Mutating a nanobody against an endonuclease/exonuclease/phosphatase domain

The target is an endonuclease/exonuclease/phosphatase domain-containing protein from Acereae, possibly a single domain of it: MKTLVWNVRGFGNTRAFQVLLRLKQKHNPDLLFLVETKTDHVHMENVRVKLGFVSTLVVDSIERNGGLCLFWSSQVDINLFSFSQYHIDIQVSSHRDLLWRFTRFLWSSGGGSTASWIDIVTST

The starting binder is a nanobody: QVQLVESGGGLVQAGDSLRLACAASGITASGYVIGWFRQAPGKEREYIARIYGGVYFTYYADSVKGRYTISRDNAKNTAYLQMNSLKPEDTANYYCAAGQQLNRLRKPSDYAYWGQGTQVTVSS

Here is the predicted structure of the unmutated complex.
Amino acid sequence: MKTLVWNVRGFGNTRAFQVLLRLKQKHNPDLLFLVETKTDHVHMENVRVKLGFVSTLVVDSIERNGGLCLFWSSQVDINLFSFSQYHIDIQVSSHRDLLWRFTRFLWSSGGGSTASWIDIVTST
Amino acid sequence: QVQLVESGGGLVQAGDSLRLACAASGITASGYVIGWFRQAPGKEREYIARIYGGVYFTYYADSVKGRYTISRDNAKNTAYLQMNSLKPEDTANYYCAAGQQLNRLRKPSDYAYWGQGTQVTVSS
């Protein structure tokens, strides 16, 4: 199972989408987790369709702060245990793999971070 | 008193589209998972799609993925199932159901409230 994590820092333009397309084509991930989307589920549902993922979980941003989005392929199944503005806690299963608990916390580097994004890859 | 009322079923030709609605009363649908099931004659109820009202969180069964889209309108307390490219094998009685848990949502027994169903018949 391959998981891609991307801190997109705003999903408001075509450049971010084109980068995401390239990442999907290059890595073909089973899970794609976006943080700091700064948008809502209406926008991310359109993105899901364009990327060809079968399902999504979206935590809307509040006043353009935060925003989490998880996309997944038909190869995995998702059970949601908890969520907030700052985290997602899910169980992931597949036909080939054992059940796996996946918990991700978003932390803010609001103390002056200029980093564009953090790529966190969790091995199964 | 909780009621779920399905509407929008009917007789259509293969390749046509239909939109089912699940109108809720007695609950605030945004606090519940709304699931769609279907039952063809002589078969058990098949879990086909779900949407959660609190966070945007969807699922589609393989038999309908890419052809069906679930959505919600919280202002109308209603969930919708858009069904495209209908096939004769989609002929069934379609039920909506409401449940409060966020995991283990694949069985009819996982849902507390049920509609009476709406018939969809797809002729070849």

Numbering runs sequentially along each chain, not by an antibody scheme. The site includes the target's strand from Val54 to Val59, strand residues Trp72, Asp77 to Phe81 and Phe83, helix residues His41 and Glu45, and nearby loops. The nanobody meets it mainly with CDR2 and CDR3.

Nothing here is measured in a lab: the structures are computed, and each effect is judged from the predicted interface. Each variant is made from, and compared with, the best design so far, called the template. Mutated residues are always the binder's.

1. Q: In CDR2, Tyr52 rests on target Phe83, and Val55 on target Val59 and Phe83. Tyr56 lies against target His41, Glu45, Thr56 and Val58, hydrogen-bonding to Glu45 and, backbone to backbone, to Val58. In CDR3, Asn103 touches target Asn79 and Phe81. Rate Tyr52 to Lys, Val55 to Tyr, Tyr56 to Ser and Asn103 to Phe together: helpful, harmful or neutral?
A: Very harmful, by prediction, and the template stays. No reliable binding geometry emerges. Losing the well-connected Tyr56 ring is a plausible cause, but any of the four mutations could contribute.

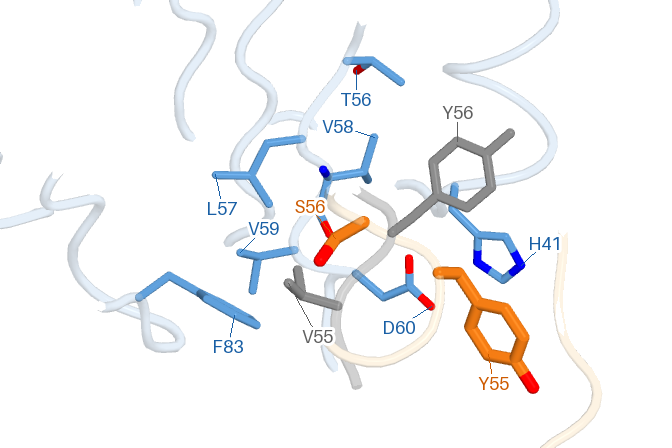
Tyr56 to Ser and Val55 to Tyr near target His41, Thr56 to Asp60 and Phe83, with old side chains gray, new ones orange and target residues blue. The close-ups each come from a single predicted structure, whose polar contacts are dashed; the discussion ignores those that don't recur across predictions.

2. Q: Next to binder Tyr56, Phe57 sits against target Leu57, Trp72, Ile78 and Leu80. Would a variant with Tyr56 to Asp and Phe57 to Ala be preferred over the template?
A: No, the template is predicted to bind far better and is kept. The variant cannot be placed with confidence. Asp may repel target Glu45, and Ala probably leaves the hydrophobic patch uncovered, though the two effects cannot be separated.

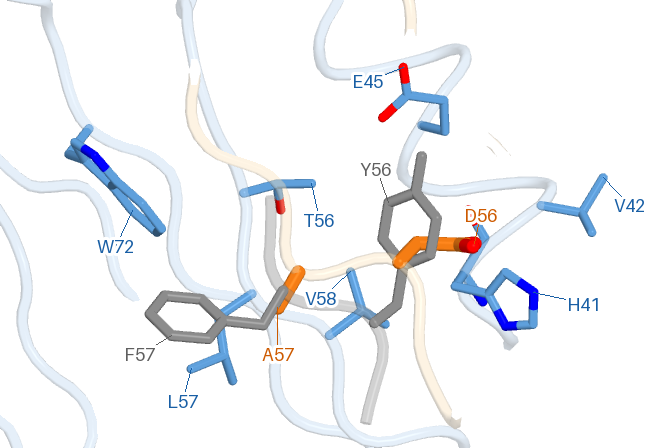
Tyr56 to Asp and Phe57 to Ala, laid onto the template's pose, near target His41, Glu45, Thr56 to Val58 and Trp72.

3. Q: Leu105 in CDR3 has no consistent contact with the target. Does Leu105 to Ser raise, lower or preserve binding?
A: It raises predicted binding, and the variant becomes the template. Ser105 makes no lasting contact either, and binder Leu102 leaves target Leu80. The contacts do not explain the gain.

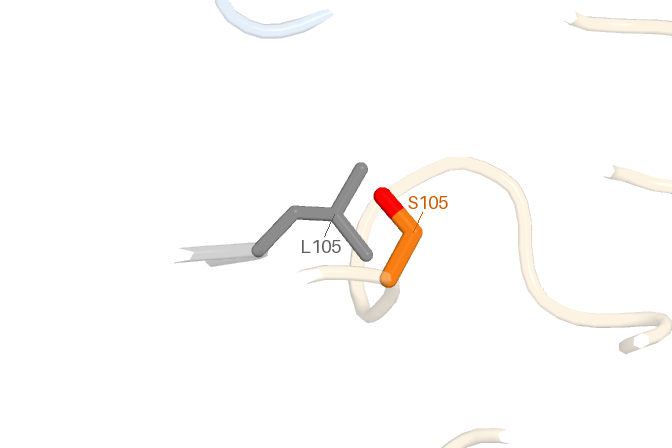
Leu105 to Ser, with no target residue close enough to draw.

4. Q: In this template, Thr58 in CDR2 only grazes target Thr56. Before Thr58 to Val goes on the order sheet, does it hurt binding?
A: No, it is predicted to be essentially neutral, and it is not adopted. Val58 forms a backbone hydrogen bond with target Thr56, as Thr58 does in the starting design. Both side chains are beta-branched and similar in size, which may make them interchangeable in this setting.

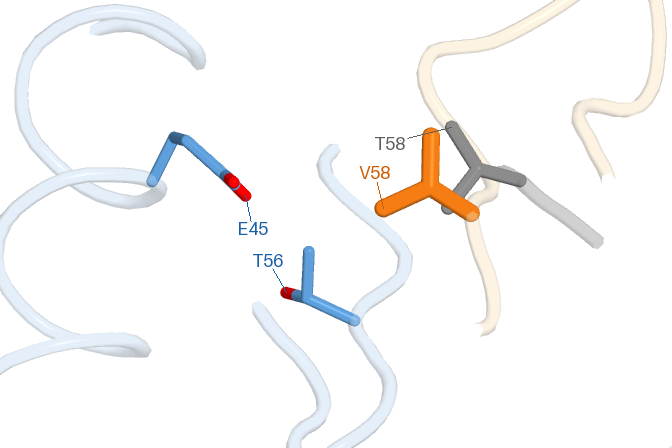
Thr58 to Val beside target Glu45 and Thr56.

5. Q: Arg106 in CDR3 forms a salt bridge with target Asp77. How does Arg106 to Tyr alter recognition of the target?
A: Predicted recognition is about unchanged, so the template stands. Tyr106 finds no stable partner, the binder shifts, and its Tyr56 stops packing against target Glu45. The salt bridge appears dispensable in this template.

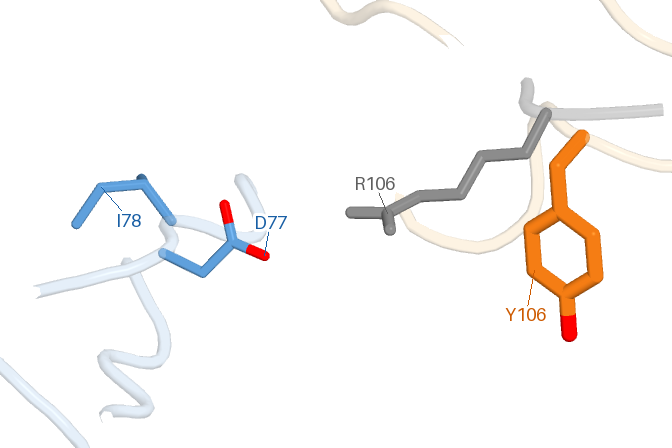
Arg106 to Tyr near target Asp77 and Ile78.

6. Q: Val55 now nestles against target Leu57, Val59 and Phe83, and Arg106 pairs with target Asp77. Were the binder to carry Val55 to Phe and Arg106 to Trp, how would it fare?
A: It is expected to fare far worse, and both mutations are dropped. The modelled complex is too uncertain to assign contacts. Since position 106 tolerates Tyr, crowding by a ring at 55 is the likelier culprit, although Trp106 is not tested alone.

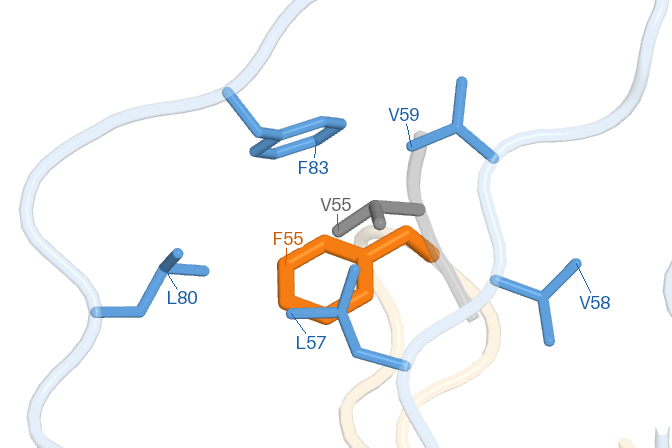
Val55 to Phe among target Leu57, Val58, Val59, Leu80 and Phe83.

7. Q: Thr58 lightly brushes target Thr56, and its CDR2 neighbour Tyr59 has no regular contact. Rate Thr58 to Val with Tyr59 to Gly: helpful, harmful or neutral?
A: Very helpful, by prediction, and this is the new template. Val58 makes the backbone bond to target Thr56, and Gly59 skims target Val54 and Ser55. Binder Arg106 gains hydrogen bonds to the backbone of target Ser74 and Val76, while binder Leu102 returns to target Leu80 and Phe57 leaves it. Val58 alone is neutral, so the gain seems to need Gly59, alone or in partnership. Removing the ring may let the two strands settle together.

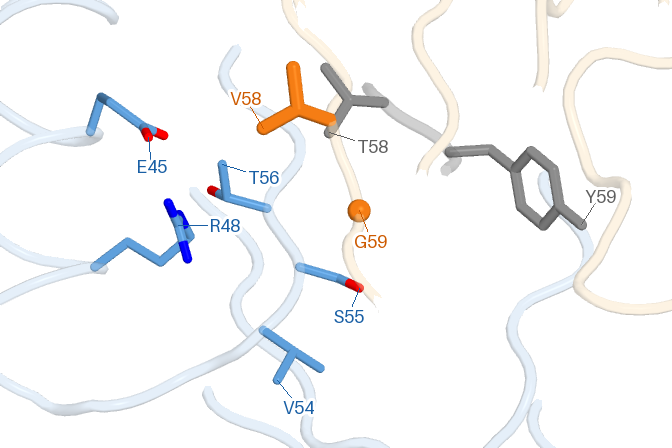
Thr58 to Val and Tyr59 to Gly beside target Glu45, Arg48 and Val54 to Thr56.

8. Q: Tyr52 now lacks a steady contact, Val55 meets target Leu57, Val59 and Phe83, Phe57 covers target Leu57 and Trp72, and Gly59 skims target Val54 and Ser55. Would a variant with Tyr52 to His, Val55 to Ile, Phe57 to Gly and Gly59 to Tyr be preferred?
A: No, the template is predicted to bind far better and remains. The binder shifts, and Arg106 loses its bonds to target Ser74 and Val76. His52 reaches target Leu57 and Ile55 adds target Val58, but Gly57 and Tyr59 make only glancing contacts. Removing the ring at 57 and restoring the one at 59 are both plausible causes.

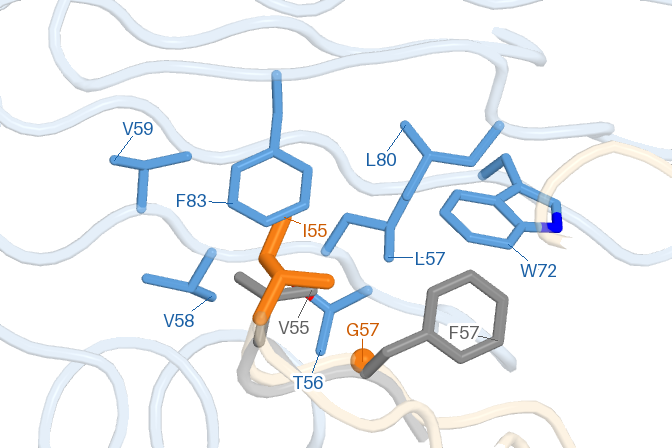
Val55 to Ile and Phe57 to Gly near target Thr56 to Val59, Trp72, Leu80 and Phe83.

9. Q: Val55 touches target Leu57, Val59 and Phe83, and binder Val58 bonds through its backbone to target Thr56. Does Val55 to Ile with Val58 to Thr raise, lower or preserve binding?
A: The pair lowers predicted binding and is not kept. Ile55 adds a contact with target Val58, and Thr58 retains the backbone bond, so the contacts offer no clear reason.

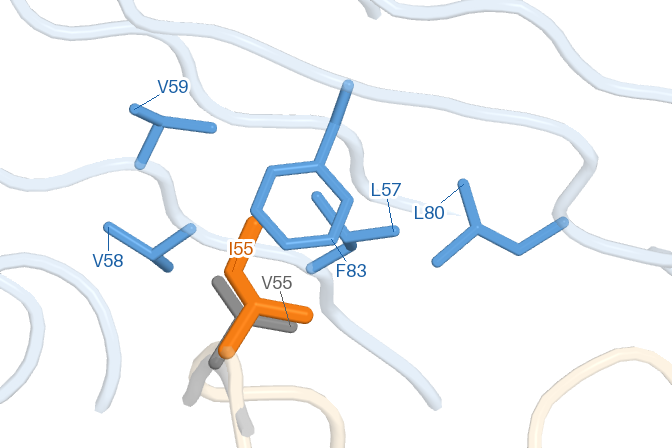
Val55 to Ile among target Leu57, Val58, Val59, Leu80 and Phe83.

10. Q: Binder Val58 still pairs with the backbone of target Thr56. Before Val58 to Thr is ordered on its own, does it hurt binding?
A: Yes, predicted binding suffers, and Val58 stays. The backbone bond survives, so the side chain presumably matters. Thr could thus account for the loss in variant 9 without any blame on Ile55. Given variant 4, the preference for Val seems to arise only alongside Gly59.

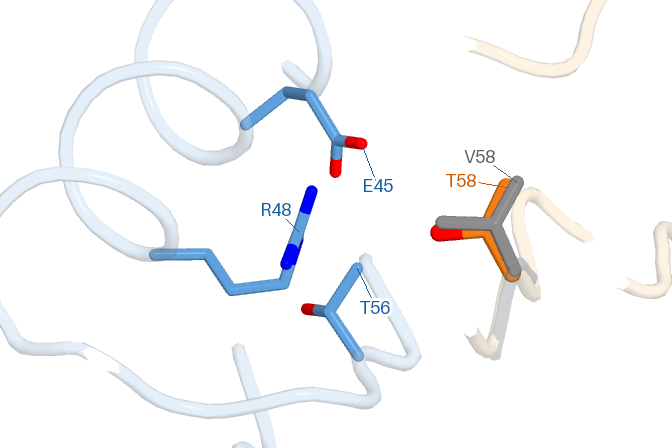
Val58 to Thr beside target Glu45, Arg48 and Thr56.

11. Q: Val33 in CDR1, Tyr52 in CDR2, and Lys107 and Pro108 in CDR3 all lack lasting contacts. How do Val33 to Ala, Tyr52 to Leu, Lys107 to Arg and Pro108 to Ala together alter recognition?
A: Predicted recognition improves, and all four enter the template. Only Leu52 reaches the target, grazing Leu80. Binder Arg50 gains a hydrogen bond to the backbone of target Ile78, and Asn103 gains a backbone bond with target Leu80 and contact with Phe81, while Val55 loses target Val59. The loops may be seating better, but no single mutation can be credited.

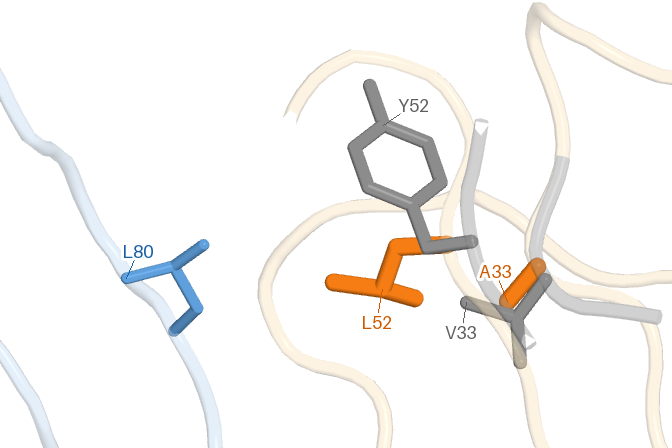
Tyr52 to Leu and Val33 to Ala, with target Leu80.

12. Q: Neither Gly53 in CDR2 nor Gln101 in CDR3 reliably touches the target. Were the binder to carry Gly53 to Ser and Gln101 to Gly, how would it fare?
A: It is expected to fare better, and it becomes the template. Neither new residue makes a steady contact, but binder Phe57 regains target Leu80, and Leu102 moves from there to target Phe83. The effect is probably indirect, perhaps through loop shape.

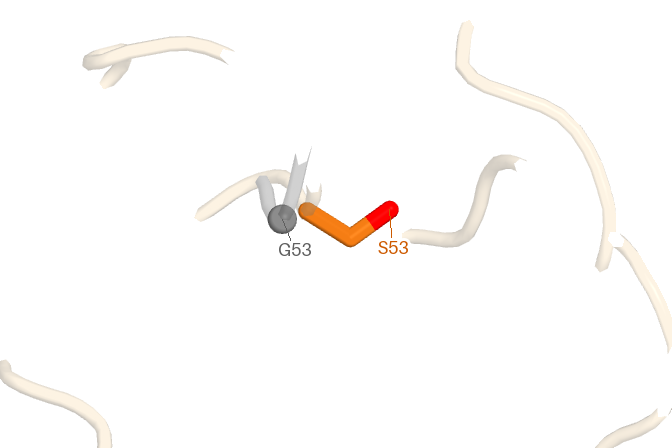
Gly53 to Ser, with no target residue close enough to draw.

13. Q: Tyr56 still lies against target His41, Glu45, Thr56 and Val58, with both its hydrogen bonds, and Asp110 in CDR3 brushes target Asn79. Rate Tyr56 to Gly with Asp110 to Gly: helpful, harmful or neutral?
A: Very harmful, by prediction, so the template is unchanged. No dependable complex is found. Tyr56 has far more contacts to lose and is the likelier cause, though it is never replaced alone.

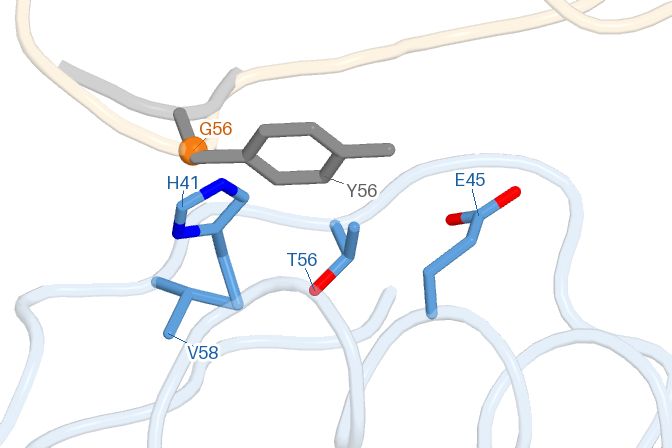
Tyr56 to Gly near target His41, Glu45, Thr56 and Val58.

14. Q: Gly54 in CDR2 just reaches target Phe83, and Asp110 just reaches target Asn79. Would a variant with Gly54 to Pro and Asp110 to Asn be preferred?
A: No, the two are predicted to bind about equally, and the template is retained. Pro54 has no regular contact, and Asn110 still brushes target Asn79. The negative charge at 110 appears unnecessary.

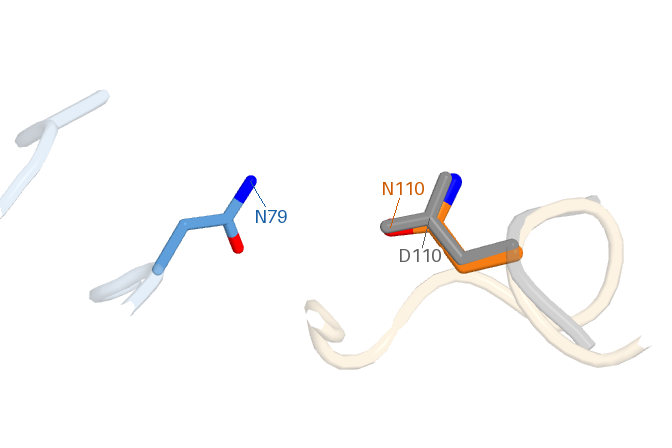
Asp110 to Asn beside target Asn79.

15. Q: Arg50 in CDR2 forms a salt bridge with target Asp77 and a hydrogen bond to the backbone of target Ile78. Does Arg50 to Ala raise, lower or preserve binding?
A: It lowers predicted binding, so Arg50 stays. Ala50 loses both interactions. Binder Leu52 and Asn103 also lose their hold on target Leu80, although Leu102 moves onto it. The long, charged side chain probably helps position its neighbours as well as gripping the target.

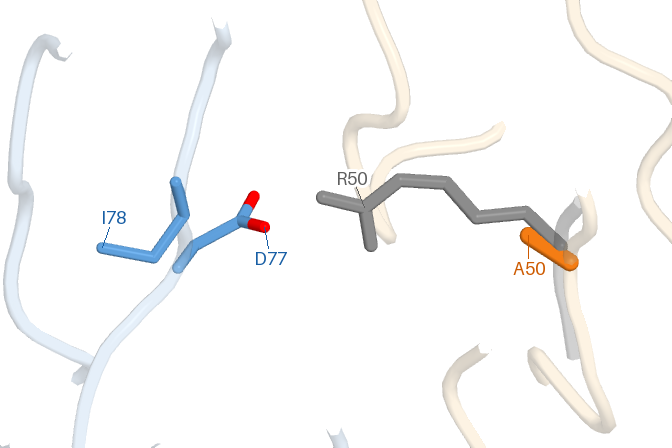
Arg50 to Ala near target Asp77 and Ile78.

The best design is variant 12, with a confidently modelled interface and far better predicted binding than the start: QVQLVESGGGLVQAGDSLRLACAASGITASGYAIGWFRQAPGKEREYIARILSGVYFVGYADSVKGRYTISRDNAKNTAYLQMNSLKPEDTANYYCAAGQGLNRSRRASDYAYWGQGTQVTVSS

It carries Val33 to Ala, Tyr52 to Leu, Gly53 to Ser, Thr58 to Val, Tyr59 to Gly, Gln101 to Gly, Leu105 to Ser, Lys107 to Arg and Pro108 to Ala.

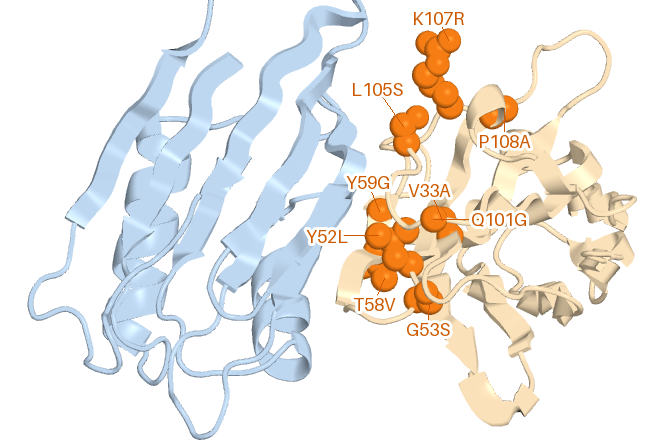
The final complex, with the target pale blue, the binder pale orange and side chains that differ from the start as orange spheres.

For this target, the predictions favor a binder that pairs backbones along an exposed strand: binder Tyr56, Val58 and framework Tyr60 bond to target Val58, Thr56 and Val54, respectively. Beside this pairing they favor Gly at 59 together with Val at 58, and a tyrosine at 56 that spans target His41 and Glu45.

The hydrophobic patch of target Leu57, Trp72, Leu80 and Phe83 is best matched, in these models, by an aromatic ring at binder 57, a compact aliphatic side chain at 55, and leucines at 52 and 102. On the polar side, Arg50 is favored for target Asp77 and the Ile78 backbone. Binder Asn103 and Arg106 add bonds to the target's backbone, though Arg106 is replaceable in an earlier template. Positions with no steady contact are also worth varying, as Ser105 shows.

The predictions argue against Ala at 50 and against Thr at 58 once Gly59 is present. They also disfavor every variant that removes the ring at 56 or 57 or adds one at 55, although each of those carries other mutations too.